Client: The target is a PRTase associated wHTH domain-containing protein from an Actinomycetes bacterium.

Target sequence: MSAPSRLQALQLIAFGRHTSAAALAQATDWPEAQATDLLAELAGEGLLDESGRITDAGRAAVTGLLTAERAQTDLAALGALYERFQRTNDKLKHVVTAWQLREGEGDELIPNDHSDPDYDDEVRERLARLDASFGPVLDEMIELVPRWDVHRHRFDTALAQIDGGDDRYIASPLLDSYHTVWFELHEELMQVQAIDRLAEETHA

Starting minibinder: MSLKKFEKALKNAEKAVDEFLKDGMSKKDKRIIRKMFKKSLKEIEESYENSNGNIDEDDLPRALKKVLFYIKDMAEVLQKRRKR

Structure prediction before any mutation:
Amino acid sequence: MSAPSRLQALQLIAFGRHTSAAALAQATDWPEAQATDLLAELAGEGLLDESGRITDAGRAAVTGLLTAERAQTDLAALGALYERFQRTNDKLKHVVTAWQLREGEGDELIPNDHSDPDYDDEVRERLARLDASFGPVLDEMIELVPRWDVHRHRFDTALAQIDGGDDRYIASPLLDSYHTVWFELHEELMQVQAIDRLAEETHA
Amino acid sequence: MSLKKFEKALKNAEKAVDEFLKDGMSKKDKRIIRKMFKKSLKEIEESYENSNGNIDEDDLPRALKKVLFYIKDMAEVLQKRRKR
Repeated sequence: MSAPSRLQALQLIAFGRHTSAAALAQATDWPEAQATDLLAELAGEGLLDESGRITDAGRAAVTGLLTAERAQTDLAALGALYERFQRTNDKLKHVVTAWQLREGEGDELIPNDHSDPDYDDEVRERLARLDASFGPVLDEMIELVPRWDVHRHRFDTALAQIDGGDDRYIASPLLDSYHTVWFELHEELMQVQAIDRLAEETHA
Repeated sequence: MSLKKFEKALKNAEKAVDEFLKDGMSKKDKRIIRKMFKKSLKEIEESYENSNGNIDEDDLPRALKKVLFYIKDMAEVLQKRRKR
């Protein structure tokens, strides 16, 4: 229930798919009137273009806002939460892989054609358990960085879509799927800590 | 988005996949990973065609970036599975 954040709005717009007040409000659960006012303010400052896309000035503003936020954030506490996030991240990699690949004959992995409903139900249950176990970590992250409360709404929305029968919300990169929201939260965790994702991942 | 920009973005993504598959993966695992990458590209190509090329210039690189990271994640899972 936190007030709309300028930084979070710019981040969601920069990630794509949230260029209208209705789309932004639906993604965040912000009141649409407040999302409308915020987008108008950002556009009036030159941070968004006529199509609602982030401008170079908007990207510079994000950099400045992140720098200010980092200076006021308990980075040791956030780093400890990031370690807990990374353990759940390993589990999510396996869930997404199990959704995409399954065992064929022997121990060979093959593309999942979704012909086995019991297998798919198990993978969905693994995602639900992962989400439940991550909830306390996300709560602590939100205490440190209140603007991240929108990601709880985004995870819940993806799970509701999956429960409603739209399995694209597990991992599709073209939707606000569970994996997309996770990827974007991961990007923000690294941004606040000034960690380069590519450098981190290439040392694994 | 122009067809040329779309094709360039796809070519860059293919190069990135080839680059991280260079080291330490079996021929079988590389084939599976490339197959899954092609499947993801087909989904993106279909989305582009269904929009009559009206995909935002910035959305395609972002979607491809997400595909590359989950393909890399999948490759890592495959490598761990072989060690067990």

Consultant: Every structure and change in binding here comes from computation rather than measurement.

Client: The binder's Lys35, in helix 2, rests against target Pro111. What is the expected binding outcome of Lys35→Phe?

Consultant: Probably unchanged binding. Phenylalanine meets the same proline, which lysine's hydrocarbon stretch may already cover adequately. Lys35 stays.

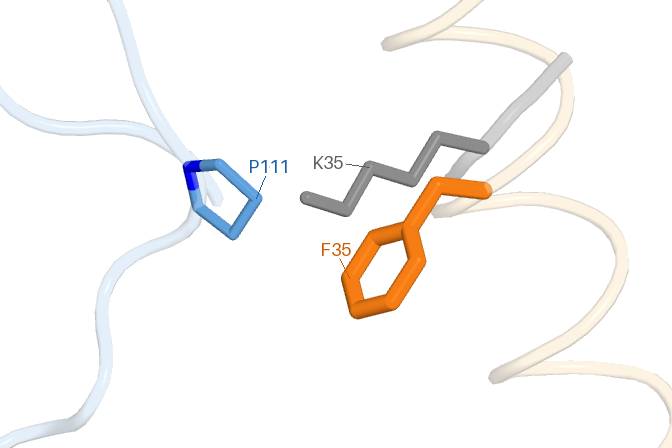
Lys35→Phe beside target Pro111, with the old side chain gray, the new one orange and target residues blue. Here and below, any dashes link polar atoms that lie close in one sampled model; the description keeps to bonds found in a majority of the models.

Client: Binder Lys39 grazes target Asn112, while Met74 lies against the target's Thr97, Gln100 and Leu101. Is Lys39→Ser/Met74→His a help, a hindrance, or neither?

Consultant: A predicted hindrance, so both are dropped. Ser39 has no lasting contact, and His74 hydrogen-bonds to Thr97 but leaves the other two. Flexible, nonpolar methionine may fit that patch better, though either edit could be responsible.

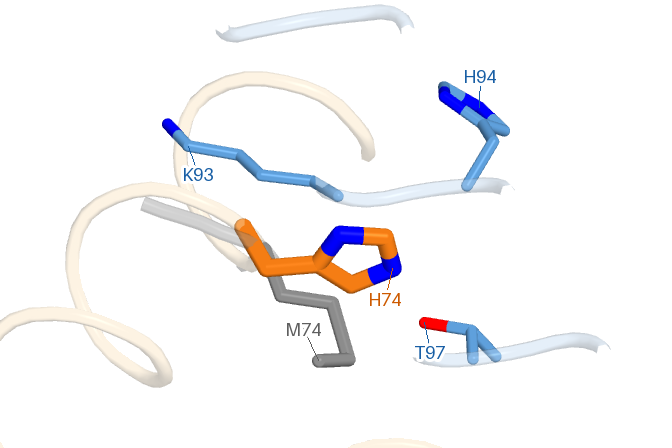
Met74→His near target Lys93, His94 and Thr97, with the old binder overlaid on the new pose.

Client: Ile32, in binder helix 2, touches target Leu101. Does Ile32→Leu reduce affinity?

Consultant: No, it greatly raises predicted affinity, and this variant becomes the running best. Leu32 reaches the target's Leu109 and Pro111 as well as Leu101. Leucine branches farther from the backbone, which likely suits this hydrophobic cluster. Elsewhere, binder Lys66 gains a hydrogen bond to target Pro173's backbone, and binder Tyr70 meets target His179.

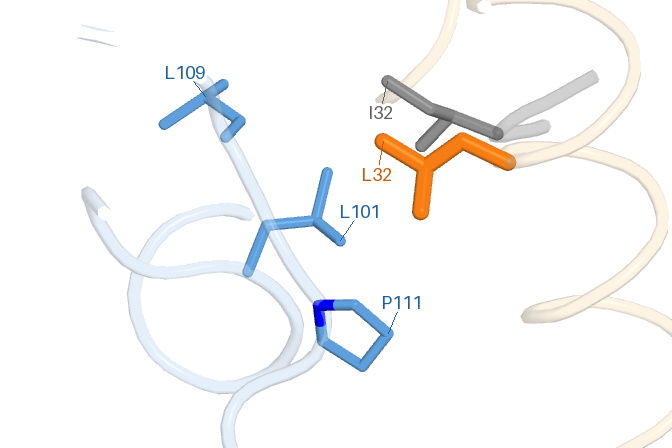
Ile32→Leu with target Leu101, Leu109 and Pro111.

Client: Binder Asp59 only brushes target Gly16 and Arg17. How would Asp59→Ser change engagement?

Consultant: It leaves modelled engagement about the same. Serine just skims Arg17, suggesting the aspartate's charge contributes little. Asp59 stays.

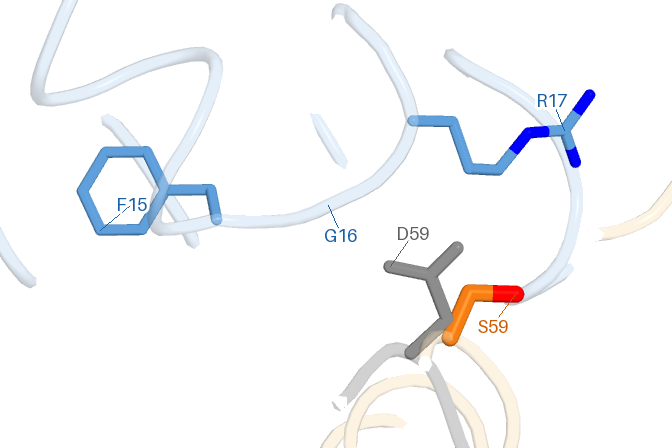
Asp59→Ser near target Phe15, Gly16 and Arg17.

Client: Asp56, in a binder loop, forms a salt bridge with target Arg53. What should I expect from Asp56→Asn?

Consultant: Probably unchanged binding, so the running best stands. Neutral asparagine gives up the bridge, but new binder contacts with target Pro173 and Leu174 may compensate.

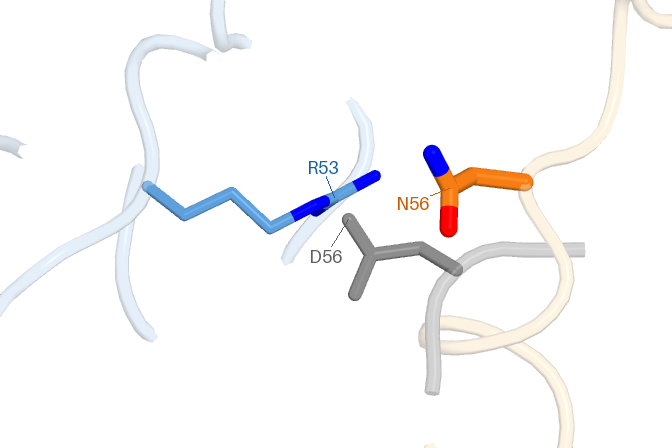
Asp56→Asn beside target Arg53.

Client: Binder Lys28 pairs with target Glu108. Binder Lys66 touches the target's Pro173, Thr180 and Phe183 and pairs with Glu184, but sits near its positive Arg17. Your verdict on Lys28→Glu/Lys66→Glu?

Consultant: Neither help nor hindrance, as predicted. Glu28 loses contact and both salt bridges go, while Glu66 keeps the packing and hydrogen-bonds to target His179 and Thr180. Those bonds, plus relief from Arg17's repulsion, may offset the losses. Both lysines stay.

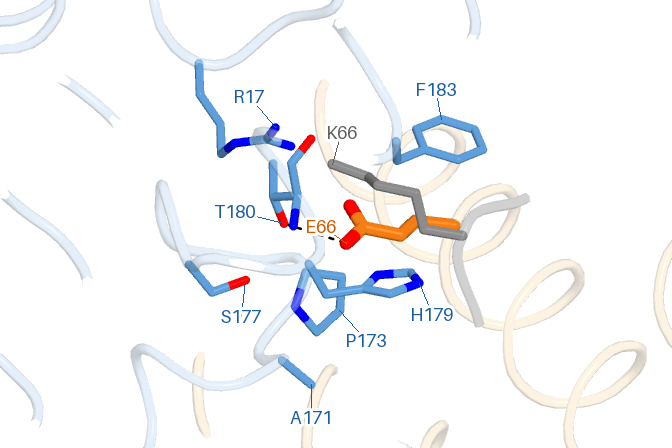
Lys66→Glu among target Arg17, Pro173, His179, Thr180 and Phe183.

Client: Binder Leu78 and Arg81 both lean on target Leu109, and Arg81 also bonds to the target's Glu103 and Asp107 backbone. Does Leu78→Glu/Arg81→Met reduce affinity?

Consultant: Yes, predicted affinity falls sharply, and the variant is discarded. Glu78 hardly reaches Leu109, Met81 holds nothing steadily, and the binder shifts position. Putting charge beside a leucine and removing arginine's salt bridge and hydrogen bond could both be costly.

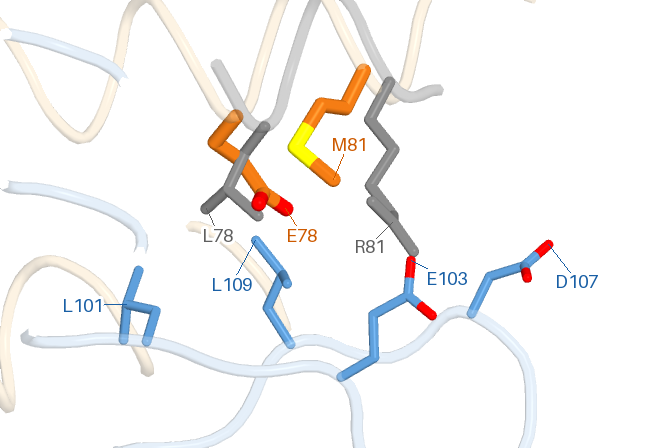
Leu78→Glu/Arg81→Met with target Leu101, Glu103, Asp107 and Leu109.

Client: Binder Arg82 has no persistent target contact. How would Arg82→Phe change engagement?

Consultant: It weakens computed engagement, so Arg82 stays. Phenylalanine finds no partner either, and local contacts don't explain the decline. Farther off, binder Lys66 loses its hydrogen bond to target Pro173.

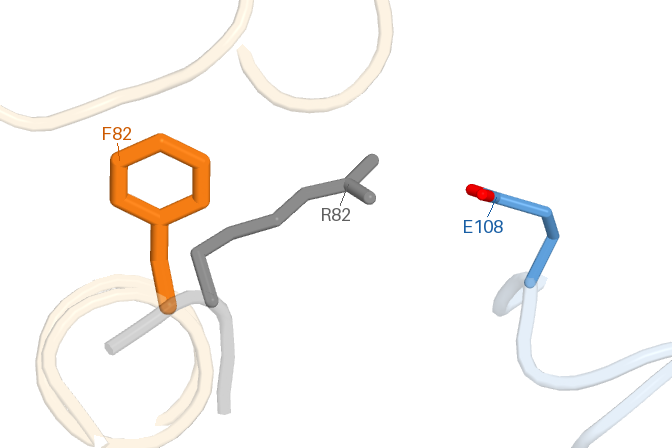
Arg82→Phe with target Glu108.

Client: Binder Asp73 lies against target Lys93, and Glu76 forms a salt bridge with that lysine. What is the expected outcome of Asp73→Glu/Glu76→Gln?

Consultant: Probably diminished binding, so neither is kept. Glu73 still touches Lys93 and adds a hydrogen bond to target His179, but Gln76 offers Lys93 only a neutral hydrogen bond. Weaker charge pairing or the longer side chain at 73 may be responsible.

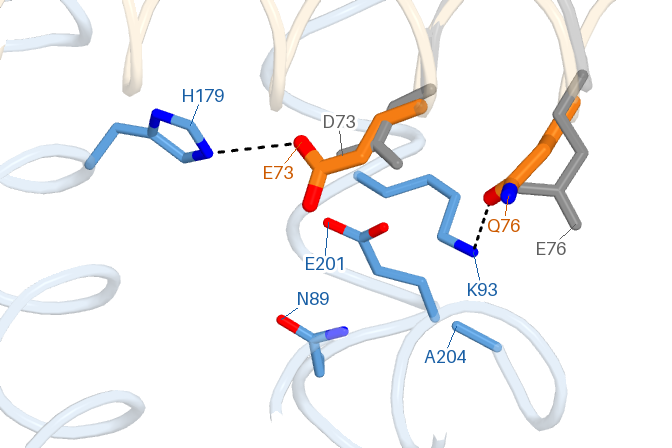
Asp73→Glu/Glu76→Gln around target Lys93 and His179.

Client: The binder's Asp56 and Glu76 pair with target Arg53 and Lys93, respectively. Would Asp56→Gly/Glu76→Asp help or hinder?

Consultant: Neither, really, by prediction, and the running best stands. Both new residues make only glancing contact, but binder Asp59 takes over the Arg53 bridge, perhaps compensating. The bridge from position 76 appears dispensable here.

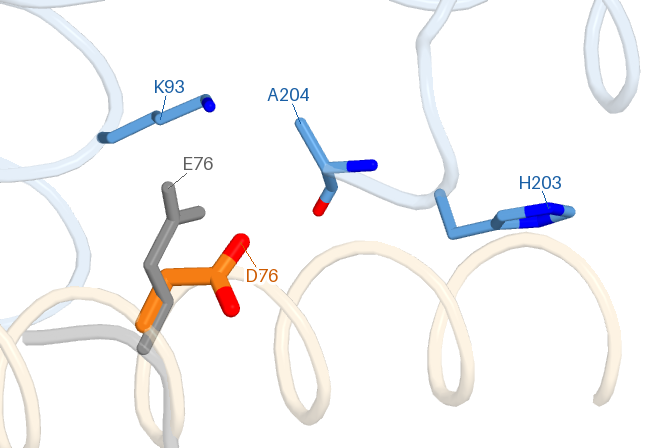
Glu76→Asp near target Lys93, His203 and Ala204.

Client: Binder Asp58 skims target Arg53, and Asp59 skims the target's Gly16 and Arg17. Does Asp58→Asn/Asp59→Tyr reduce affinity?

Consultant: No, predicted affinity stays about level. Asn58 remains marginal, while Tyr59 spreads over target Phe15, Gly16, Arg17 and Leu174 and hydrogen-bonds to Pro173's backbone. However, binder Arg62 releases target Ala14, and binder Lys66 loses its bridge to target Glu184, possibly cancelling the gain. Neither edit carries forward.

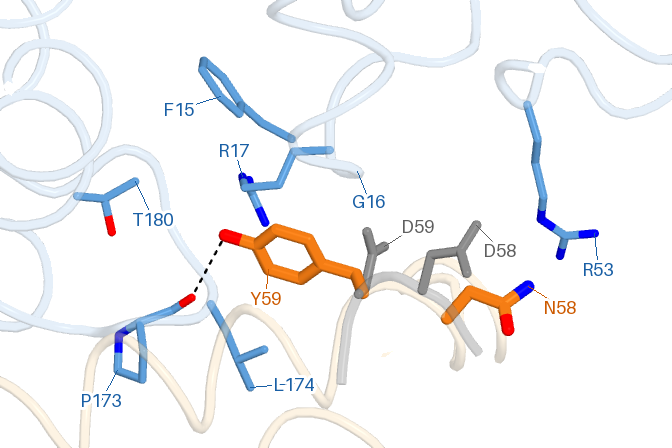
Asp58→Asn/Asp59→Tyr among target Phe15, Gly16, Arg17, Arg53, Pro173 and Leu174.

Client: Ile44, in binder helix 2, sits against target Leu174. How would Ile44→Phe change engagement?

Consultant: It weakens modelled engagement, so Ile44 stays. The ring still meets Leu174, but binder Lys66 moves its hydrogen bond from the target's backbone at Pro173 to Phe15. The extra bulk may disturb the neighbouring fit.

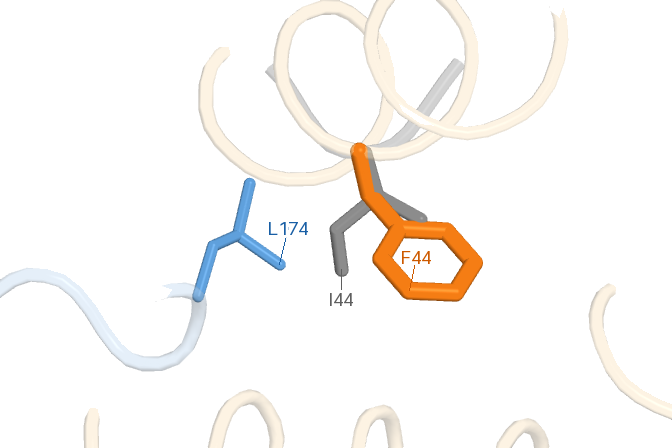
Ile44→Phe beside target Leu174.

Client: Binder Asp56 pairs with target Arg53, and Asp59 lightly touches the target's Gly16 and Arg17. What do you expect from Asp56→Asn/Asp59→Glu?

Consultant: Probably improved binding, making this the running best. Asn56 hydrogen-bonds to Gly16's backbone, and Glu59 settles against Gly16 and Arg17. Binder Arg62 trades target Ala14 for a salt bridge with target Glu187. Glutamate's longer reach toward the positive Arg17 plausibly helps. Asn56 alone makes no predicted difference, so the gain likely comes from Glu59 or the combination.

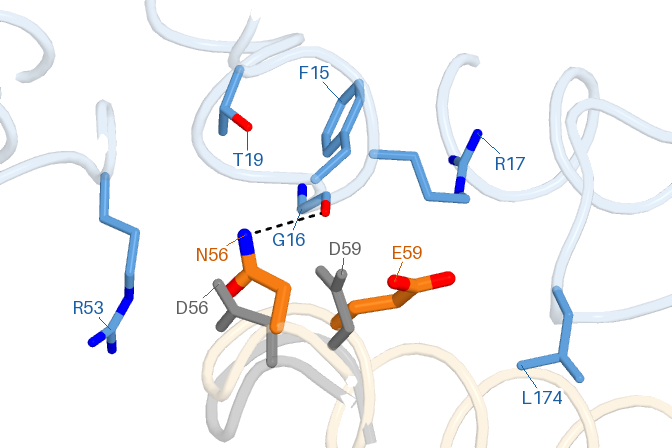
Asp56→Asn/Asp59→Glu near target Gly16, Arg17 and Arg53.

Client: Binder Phe69 touches target Phe183, and Tyr70 covers the target's Val96, Gln100 and His179. Your verdict on Phe69→Asn/Tyr70→Asn?

Consultant: No real predicted effect. Asn69 still meets Phe183, and Asn70 hydrogen-bonds to Gln100, perhaps making up for lost packing. Both rings stay, though neither seems essential.

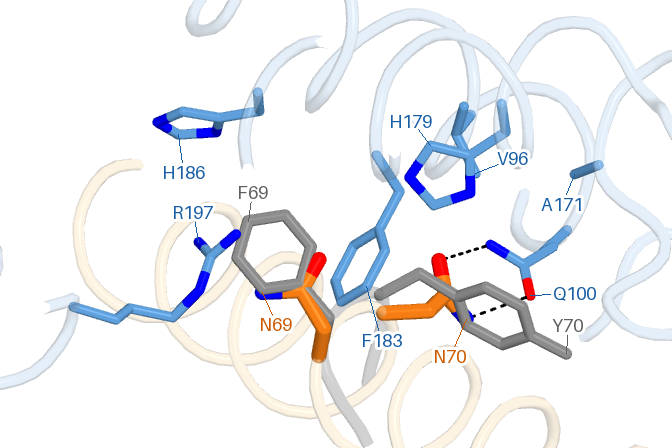
Phe69→Asn/Tyr70→Asn with target Val96, Gln100, His179 and Phe183.

Client: Binder Asn56 bonds to target Gly16's backbone, and Asp73 now forms a salt bridge with target Lys93. Does Asn56→Ser/Asp73→Thr reduce affinity?

Consultant: Yes, computed affinity drops steeply, so both are rejected. Ser56 loses contact, and Thr73 touches Lys93 without pairing with its charge. Binder Arg62 also loses its bridge to target Glu187, and Lys66 its bond to target Pro173. Losing polar anchors at widely separated sites may explain it, but neither edit can be singled out.

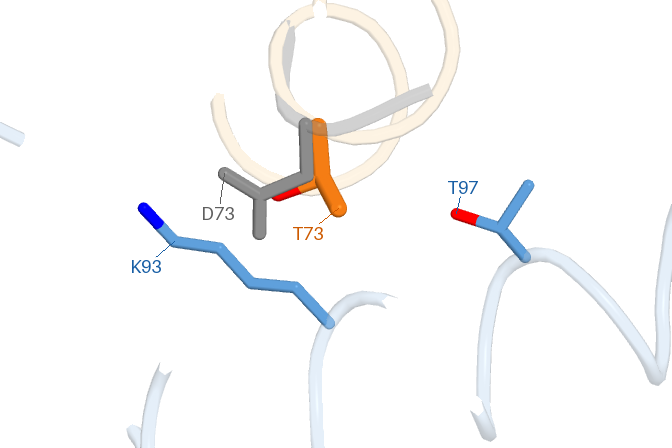
Asp73→Thr beside target Lys93 and Thr97.

Client: Which design is best overall?

Consultant: The one carrying Ile32→Leu/Asp56→Asn/Asp59→Glu. It is predicted to bind far better than the start, with a confidently modelled interface.

Final sequence: MSLKKFEKALKNAEKAVDEFLKDGMSKKDKRLIRKMFKKSLKEIEESYENSNGNINEDELPRALKKVLFYIKDMAEVLQKRRKR

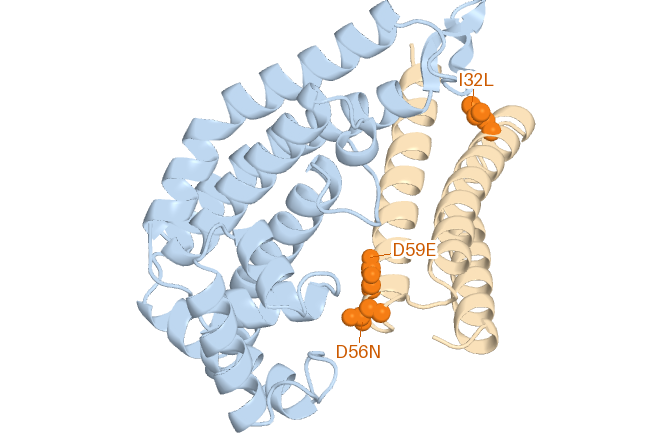
The final complex, with the target pale blue, the binder pale orange and side chains that differ from the start as orange spheres.

Client: What does this target want from a binder?

Consultant: The predictions favor well-fitted nonpolar side chains on the target's Leu101, Leu109 and Pro111. Binder Leu32 is the clearest case, with Met36, Met74 and Leu78 sharing that patch. Against target Leu174, they prefer isoleucine to phenylalanine at binder position 44.

They also favor complementary polar groups: binder Arg81 for target Glu103, Asp73 for target Lys93, and Asn56 with Glu59 for the target's Gly16 and Arg17. That evidence comes from paired edits, so individual contributions are uncertain. Binder Lys66 is well connected too, though it tolerates glutamate alongside Glu28, and positions 35, 69 and 70 accept the replacements tried.

The predictions argue against phenylalanine at 44 or 82, and against combinations that make 74 or 78 polar, alter Asp73 or remove Arg81. Extra contacts, like Tyr59's, may bring nothing when existing ones are displaced.